A tyrosine on one of the target's strands marks this site, with a proline and a phenylalanine nearby, acidic side chains on either side, and a charged helix completing the surface. The target is cytidine deaminase from Saliphagus, possibly one domain of it, and the binder is an antibody Fv. All structures and binding effects here were computed, not measured.

Target sequence: MTDRQDLIEAAREIQTEAHVPYSEYRVGAAIETTDGEVYTGCNIENANYSNSLHAEEVAVGKAIADGNRDFSRIAVSSSRRDGVTPCGMCRQTLAEFCGEEFPVFCDADGEVEAYTLGELLPAAISEETLE

Starting design: VH: QVQLQQSGAELVKPGASVKLSCKASGYTFIRAFMYWVKQRPGQGLEWIGEIEILFRATNFNEKFKSKATLTVDKSSSTAYMQLSSLTSEDSAVYYCTRGGSRGYWGQGTLVTVSA VL: DIQMTQSPASLSVSVGETVTITCRASENIKKELAWYQQKQGKSPQLLVYAASSLKDGVPSRFSGSGSGTQYSLKINSLQSEDFGSYYCQHSRSTPWTFGGGTKLEIK

Computed backbone of the complex, before any changes:
């Protein structure tokens, strides 16, 4: 099992690669597979604002494209170290592969806050609610 | 306001165990980690380890891995540290702390190990 | 493990003076460093986090700076309540370690 500090550090490091000319708000994410592989992503802003890519989705996208489907946890960090959590779209994307108990670690000024995916997405659309 | 209220001083014999408590209030307990720090009289500070409360995941300074056990009771917002096989080297003040930018510390618990 | 070397170990100074306490990390800690003040018989109190961010309520005469392996805490125009012990601590990786401390005494 990877030390959770190493996962958080990966999220902190990748945010330096973020493309954020409009907000200057850098976000990094690191997702771990059940095999212990780590995939990182950072946010990418564009002039249309509504189509910016989120760090979490970049990280998941890289992992999926490399053939992974099973994940153990995710860490997220911002340049303000403000305890940022995944956005609603990112939470729903994670829910396609991860259960309600999936750990989400958020970096908050040298502390780490822990959430389950389920509590971040309490009214999520699911197969049960679609019936 | 955040408070970390630690249990009272302990006078114990070598070879015994002691369980220290740290009751948190003023914030959402399961959101945070709890850290434990040792300070021997007139000396510096040593990080013992941490517990991530929601998932009960622990991580220790290797020096303390066989000495300390960290647990929590979520319903009472209380963290615990058990110290085993006590020796005179374990006589110290022990702090619980939330750490980081929030920087809140308990008042400390003095443990005195005396034959 | 990352080692923190703190200097000086003690200082004897007068109210109104300016002091600088330094910490050197054995490897790059990327500003993941805190400064604590501890008065005798009391728990440590956070002054600075993330190398340079002042905790709410801490007087502006305190300031932190540094990057990489070199960090400093500066106290301008010392007040009588500033005497006590000071510690740096990194949070870059586990285990977290503290500097050896600096005892700031009235001259």
């Amino acid at each position: 099992m990877t030390d959770r500090q190493d996962l958080i550090e990966a999220a902190r490091e990748i945010q330096t690669e973020a493309h954020v000319p409009y907000s200057e708000y850098r976000v990094g994410a690191a997702i771990e597979t059940t095999d212990g592989e780590v995939y990182t992503g950072c946010n990418i802003e564009n002039a249309n604002y509504s189509n910016s890519l989120h760090a979490e989705e970049v990280a998941v996208g890289k992992a999926i494209a490399d053939g992974n489907r099973d994940f153990s946890r995710i860490a997220v960090s911002s340049s303000r170290r403000d305890g940022v959590t995944p956005c609603g779209m990112c939470r729903q994307t994670l829910a396609e592969f991860c259960g309600e108990e999936f750990p989400v670690f958020c970096d908050a000024d040298g502390e780490v806050e822990a959430y389950t995916l389920g509590e971040l997405l309490p009214a999520a659309i699911s197969e049960e609610t679609l019936e | 306001q955040v408070q970390l209220q630690q249990s009272g001083a302990e006078l114990v014999k070598p070879g015994a165990s002691v369980k220290l408590s740290c009751k948190a209030s003023g914030y959402t307990f399961i959101r945070a980690f709890m850290y434990w720090v040792k300070q021997r009289p007139g000396q510096g500070l040593e990080w013992i380890g941490e517990i991530e409360i929601l998932f009960r995941a622990t991580n220790f300074n290797e020096k303390f891995k066989s000495k300390a056990t960290l647990t929590v009771d979520k319903s009472s917002s209380t963290a615990y540290m058990q110290l085993s096989s006590l020796t005179s080297e374990d006589s110290a003040v022990y702090y619980c702390t939330r750490g980081g930018s929030r920087g809140y510390w308990g008042q400390g618990t003095l443990v005195t190990v005396s034959a | 493990d990352i080692q923190m070397t703190q200097s000086p170990a003690s200082l004897s100074v007068s109210v109104g003076e300016t002091v600088t306490i330094t910490c050197r990390a054995s490897e790059n800690i990327k500003k993941e460093l805190a400064w604590y003040q501890q008065k005798q018989g009391k728990s440590p109190q956070l002054l600075v986090y993330a190398a340079s961010s002042l905790k709410d309520g801490v007087p502006s005469r305190f300031s932190g700076s540094g990057s990489g392996t070199q960090y400093s805490l500066k106290i301008n125009s010392l007040q009588s309540e500033d005497f006590g012990s000071y510690y740096c601590q990194h949070s870059r990786s586990t285990p977290w370690t503290f500097g050896g401390g600096t005892k700031l005494e009235i001259k």

Numbering is sequential along each chain. Binder residues are marked heavy or light, and all others belong to the target. At the start, heavy Arg31, Leu54 and Phe55 gathered around that tyrosine, Tyr115. The heavy CDR3 met Asp109 and Glu111, while the light chain faced the helix bearing Gln5, Glu9, Arg12 and Glu13.

Heavy S101R, in CDR3, was computed to be favorable. The serine had hydrogen-bonded to Asp109, whereas the longer arginine lay against Glu111 and reached the backbone of Arg81. Light Tyr49 gained a hydrogen bond to Arg81 as light Glu32 lost its salt bridge there. The acidic surroundings may have offset having two arginines close together. This became the best design so far.

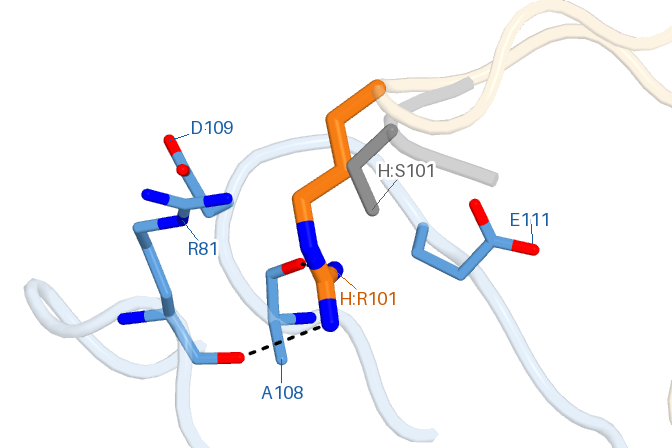
Heavy S101R near Arg81, Asp109 and Glu111, with the old side chain gray, the new one orange and target residues blue. Here and below, any dashes link polar atoms that lie close in one sampled model; a bond that most other predictions lack is treated as absent in the text.

Heavy R101S with light Y49D was far less likely to bind, by the model, than the best design so far. No reliable pose emerged to replace the contacts both residues had made with Arg81. Since serine merely restored the starting residue, suspicion falls on the framework aspartate, which may have been repelled by Asp109.

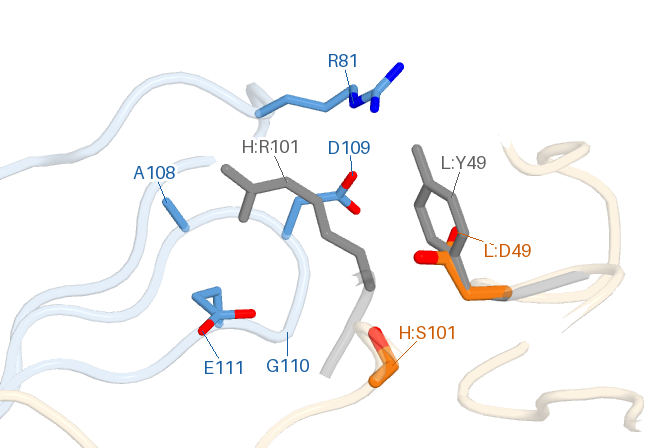
Heavy R101S and light Y49D laid onto the earlier pose, near Arg81, Asp109 and Glu111.

Heavy R101N with light D56N was computed to be unfavorable. Heavy Asn101 hydrogen-bonded to Asp109 in place of the arginine's contacts with Arg81 and Glu111, and Arg81 switched from light Tyr49 back to light Glu32. Light position 56, in CDR2, lost only a faint touch on Arg81. The two effects could not be separated.

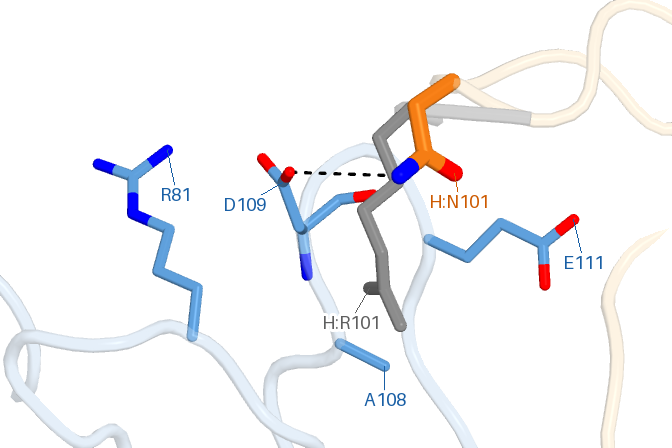
Heavy R101N near Arg81, Asp109 and Glu111.

Light S91Y, in CDR3, made binding less likely, by the model. The tyrosine rested on Gly110, and the backbone hydrogen bond at this position moved from Gln5 to Arg12. Light Arg92 also lost its salt bridge to Glu9, suggesting that the ring shifted the loop along the helix.

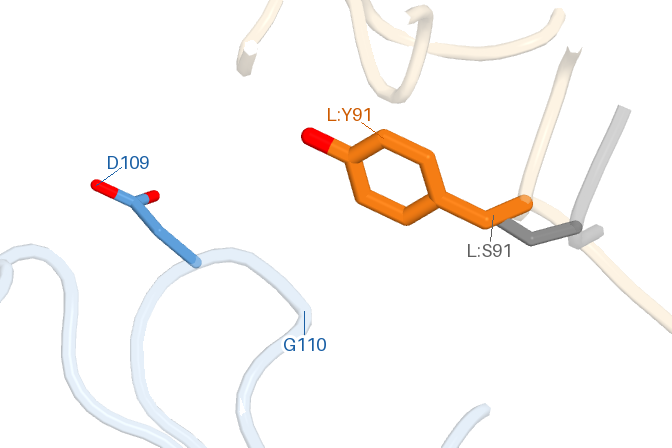
Light S91Y beside Asp109 and Gly110.

The pairing of heavy L54M and light S93A was computed to be strongly unfavorable, and left no dependable pose. The CDR2 leucine had packed against Ala114 and Tyr115, while the CDR3 serine only grazed Gln5. A flexible methionine may fit the strand less well, but neither mutation was tested alone.

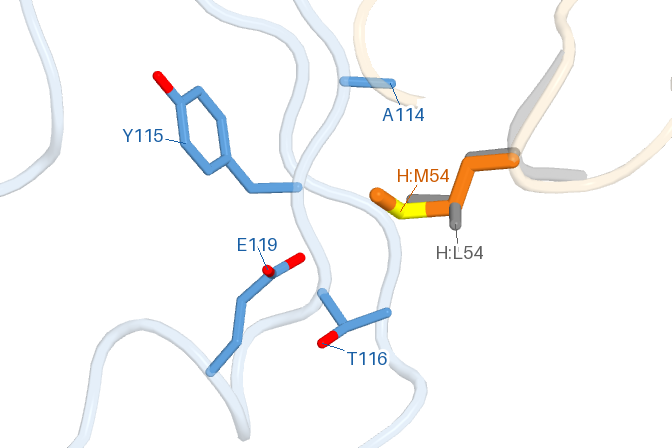
Heavy L54M near Ala114, Tyr115 and Thr116.

Light S53N, in CDR2, was computed to be about neutral and was not kept. The serine had no persistent contact and the asparagine only brushed Arg81, as fits a position at the rim.

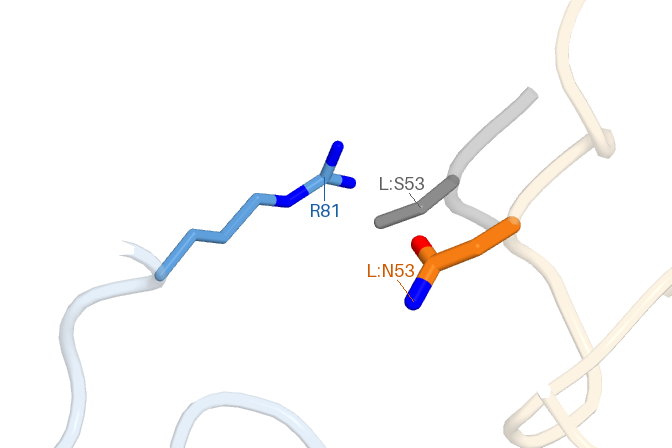
Light S53N beside Arg81.

With heavy A32L and heavy R102L, the design was more likely to bind, by the model. In CDR1, the leucine extended the alanine's slight contact with Val112 to Glu111 and Glu113. In CDR3, heavy Arg102 had by now been only skimming Glu111, and its replacement made no steady contact. Heavy Arg101 moved its hydrogen bond to the Asp109 backbone, and heavy Arg98 lost its salt bridge to Glu111. These contacts do not clearly explain the gain. Both mutations were carried forward.

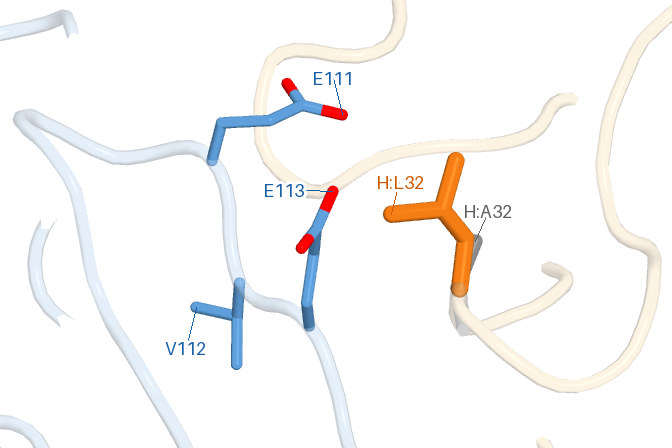
Heavy A32L along Glu111, Val112 and Glu113.

Heavy F55I, in CDR2, was computed to be highly unfavorable. The phenylalanine had lain against Pro103, Tyr115 and Thr116, and isoleucine held none of them. A regained salt bridge from heavy Arg98 to Glu111 did not compensate. Hydrophobicity alone was apparently insufficient without the ring's reach and flat face.

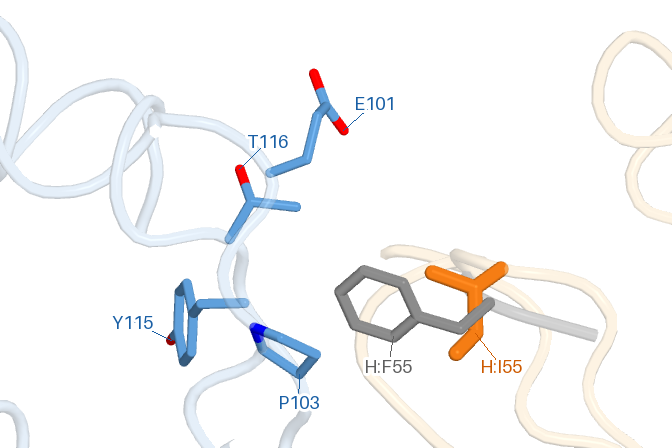
Heavy F55I near Pro103, Tyr115 and Thr116.

Heavy F33A, in CDR1, made the design far more likely to bind, by the model. The ring had packed on Arg4, which alanine scarcely reached. Heavy Glu52 now packed on Arg4, and heavy Phe55 regained contact with Phe105, although heavy Glu50 drew close to the like-charged Asp3. Removing bulk probably let CDR2 settle against the target. This became the best design so far.

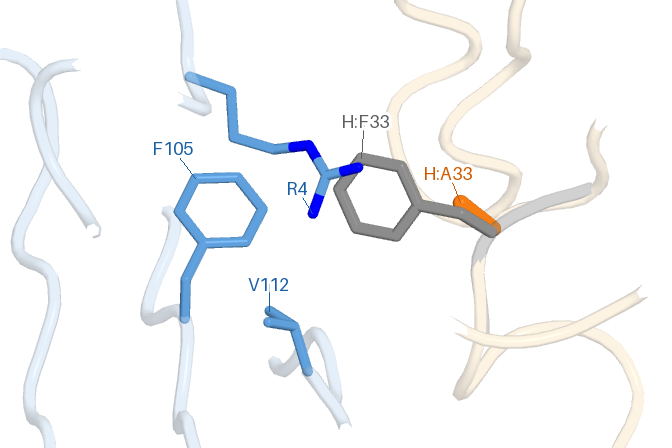
Heavy F33A near Arg4, Phe105 and Val112.

Together, heavy E50N and heavy F55N were computed to be strongly unfavorable. Heavy position 50 traded its Arg4 salt bridge for a hydrogen bond to Asp3, and heavy Glu52 took over the bridge. Heavy Asn55 kept just a trace of contact with Pro103, and the light chain lost bonds to Gln5 and Arg12. Losing the ring plausibly mattered, given the isoleucine result, though its share is unknown.

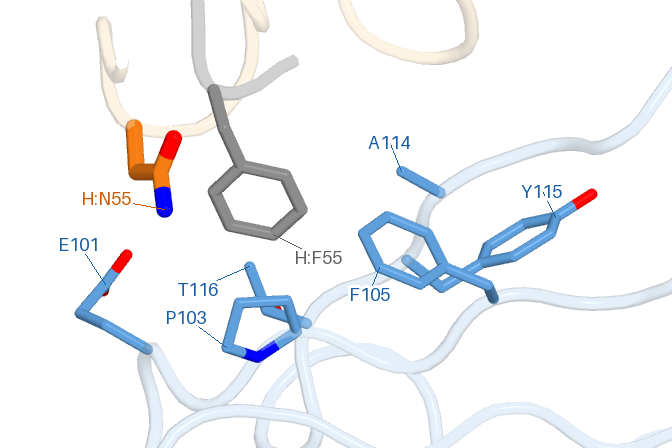
Heavy F55N near Pro103, Phe105, Tyr115 and Thr116.

Heavy R31T with light S91G left binding much less likely, by the model, and the pose uncertain. The CDR1 arginine had hydrogen-bonded to the Ala114 backbone, packed on Tyr115 and paired with Glu119. Threonine lacks that length and charge, while glycine may have loosened the light loop at Gln5. Either could have contributed.

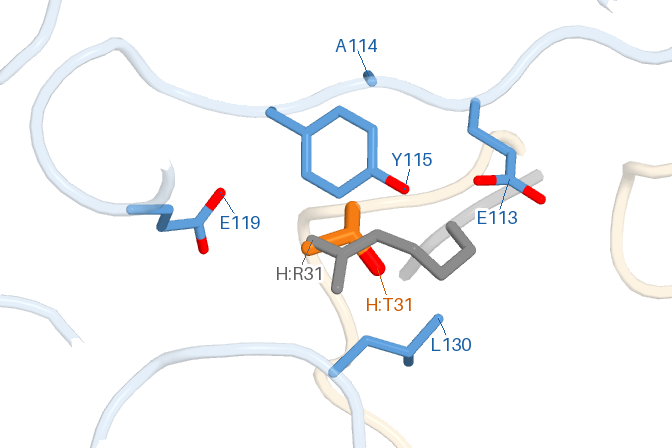
Heavy R31T near Ala114, Tyr115 and Glu119.

For heavy R101Y, the computed outcome was essentially unchanged, and arginine stayed. Tyrosine kept the packing on Gly110 but gave up Glu111 and the hydrogen bonds to the Ala108 and Asp109 backbone. Heavy Gly100 also lost its bond to Glu111. These bonds seemed dispensable in this background.

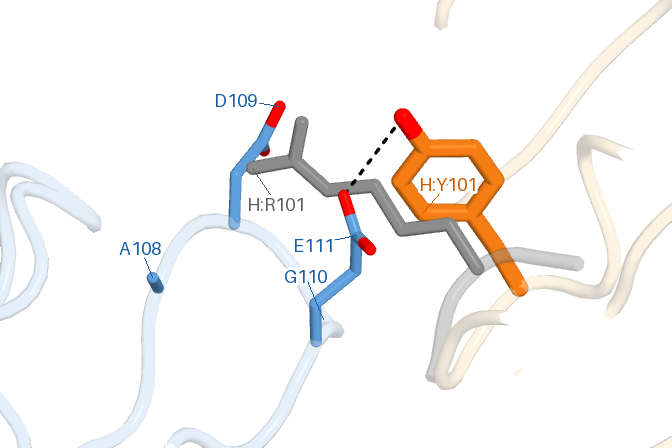
Heavy R101Y beside Ala108, Asp109, Gly110 and Glu111.

Light E32Y with light W96F was computed to be unfavorable. In CDR1, tyrosine replaced the Arg12 salt bridge with a hydrogen bond and packing on Arg12 and Gly110. In CDR3, phenylalanine touched Gln5 but lacked the tryptophan's hydrogen bond donor. Heavy CDR3 also lost bonds, while gaining a salt bridge to Glu111. Weaker polar pairing with the helix may explain the decline.

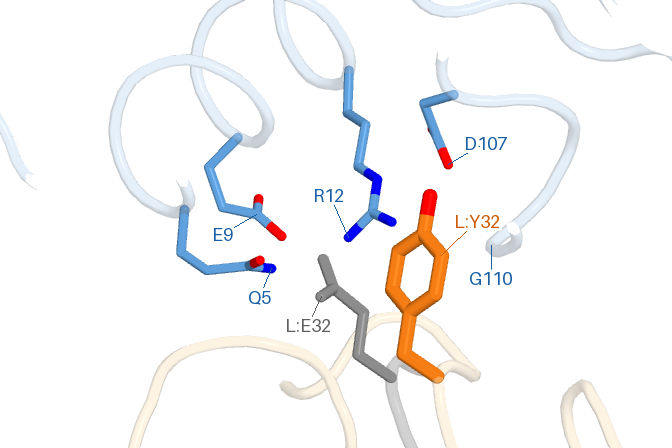
Light E32Y near Glu9, Arg12 and Gly110.

Heavy R101N, this time alone, was about as likely to bind, by the model, as the best design so far, and was not adopted. The arginine's bonds to Ala108 and Asp109 gave way to backbone hydrogen bonds from heavy Asn101 and Gly100 to Gly110, and light Tyr49 bonded to Asp109. The earlier loss with asparagine may therefore have reflected its partner mutation or the different background.

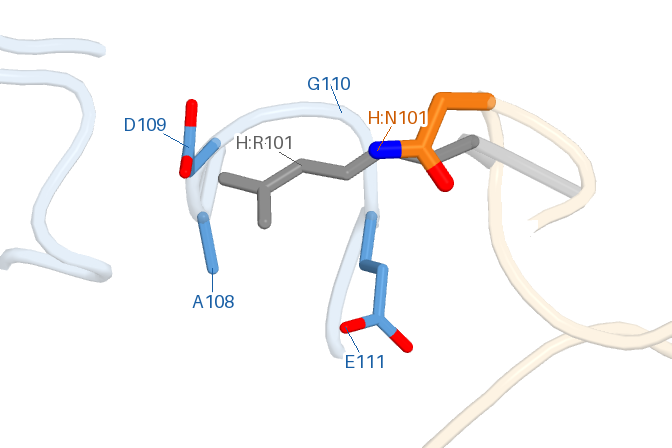
Heavy R101N beside Asp109, Gly110 and Glu111.

Heavy R31E was computed to be severely unfavorable, with no trustworthy pose. Glutamate cannot reproduce the arginine's side-chain hydrogen bond to the Ala114 backbone, and it would probably repel Glu113 and the former salt-bridge partner, Glu119. This single mutation showed how sensitive the position was.

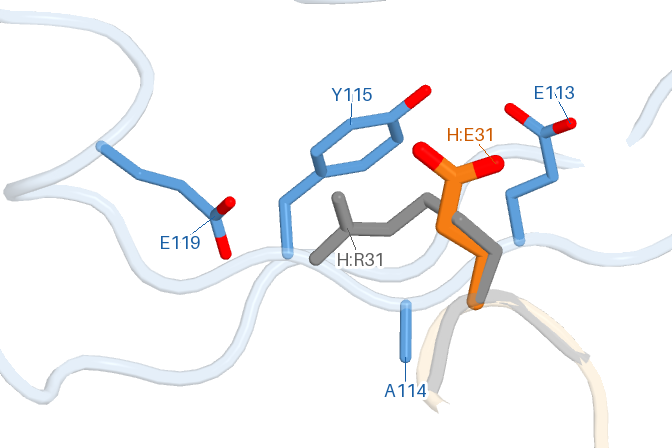
Heavy R31E laid onto the earlier pose, near Glu113, Ala114, Tyr115 and Glu119.

Heavy E50D with light R92M lowered the likelihood of binding, by the model. The aspartate preserved the Arg4 salt bridge. The methionine still packed on Glu9, but the bridges to Glu9 and Glu13 and the backbone bond to Gln5 disappeared, and heavy CDR3 contacts shifted. The lost positive charge is the likelier cause, though it was not isolated.

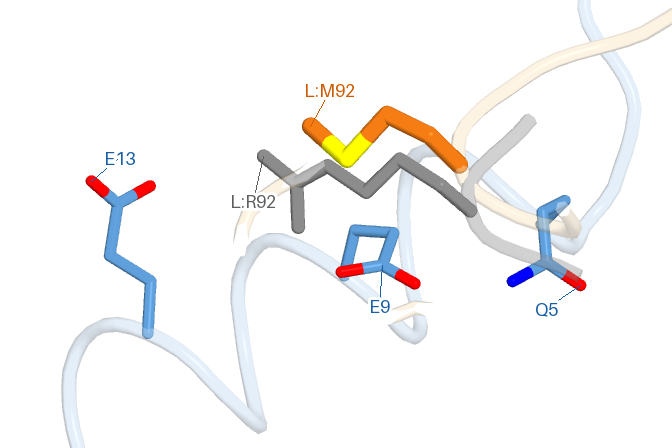
Light R92M near Gln5, Glu9 and Glu13.

The best design overall carried heavy A32L, F33A, S101R and R102L, with the light chain unchanged. By the model, it was far more likely to bind than the start, and its interface was predicted with confidence.

Final design: VH: QVQLQQSGAELVKPGASVKLSCKASGYTFIRLAMYWVKQRPGQGLEWIGEIEILFRATNFNEKFKSKATLTVDKSSSTAYMQLSSLTSEDSAVYYCTRGGRLGYWGQGTLVTVSA VL: DIQMTQSPASLSVSVGETVTITCRASENIKKELAWYQQKQGKSPQLLVYAASSLKDGVPSRFSGSGSGTQYSLKINSLQSEDFGSYYCQHSRSTPWTFGGGTKLEIK

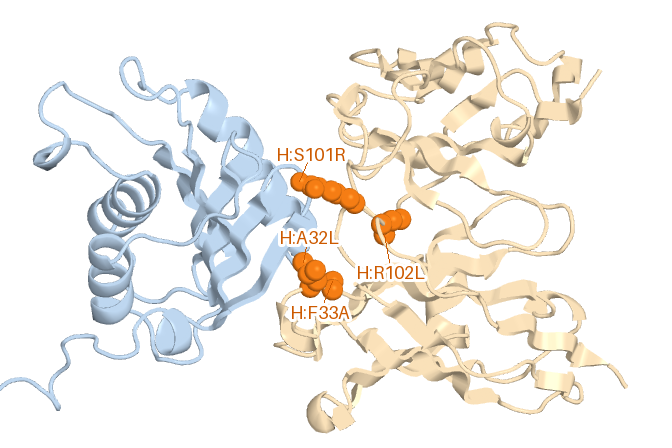
The final complex, with the target pale blue, the binder pale orange and the changed side chains as orange spheres.

The predictions favor two anchors around Tyr115: an arginine at heavy 31 that reaches Ala114 and Glu119, and an aromatic ring at heavy 55 against Pro103, Phe105 and Thr116. They also favor a small residue at heavy 33, beside Arg4. Heavy 101 appears tolerant, since arginine improved on serine but tyrosine and asparagine later matched it.

Support is less direct for leucines at heavy 32, 54 and 102, tyrosine at light 49, and charge matching along the helix: heavy Glu50 with Arg4, light Glu32 with Arg12, and light Arg92 with Glu9 and Glu13. The predictions argue against an acid at heavy 31 or light 49, a bulky ring at heavy 33 or light 91, and giving up the ring at heavy 55.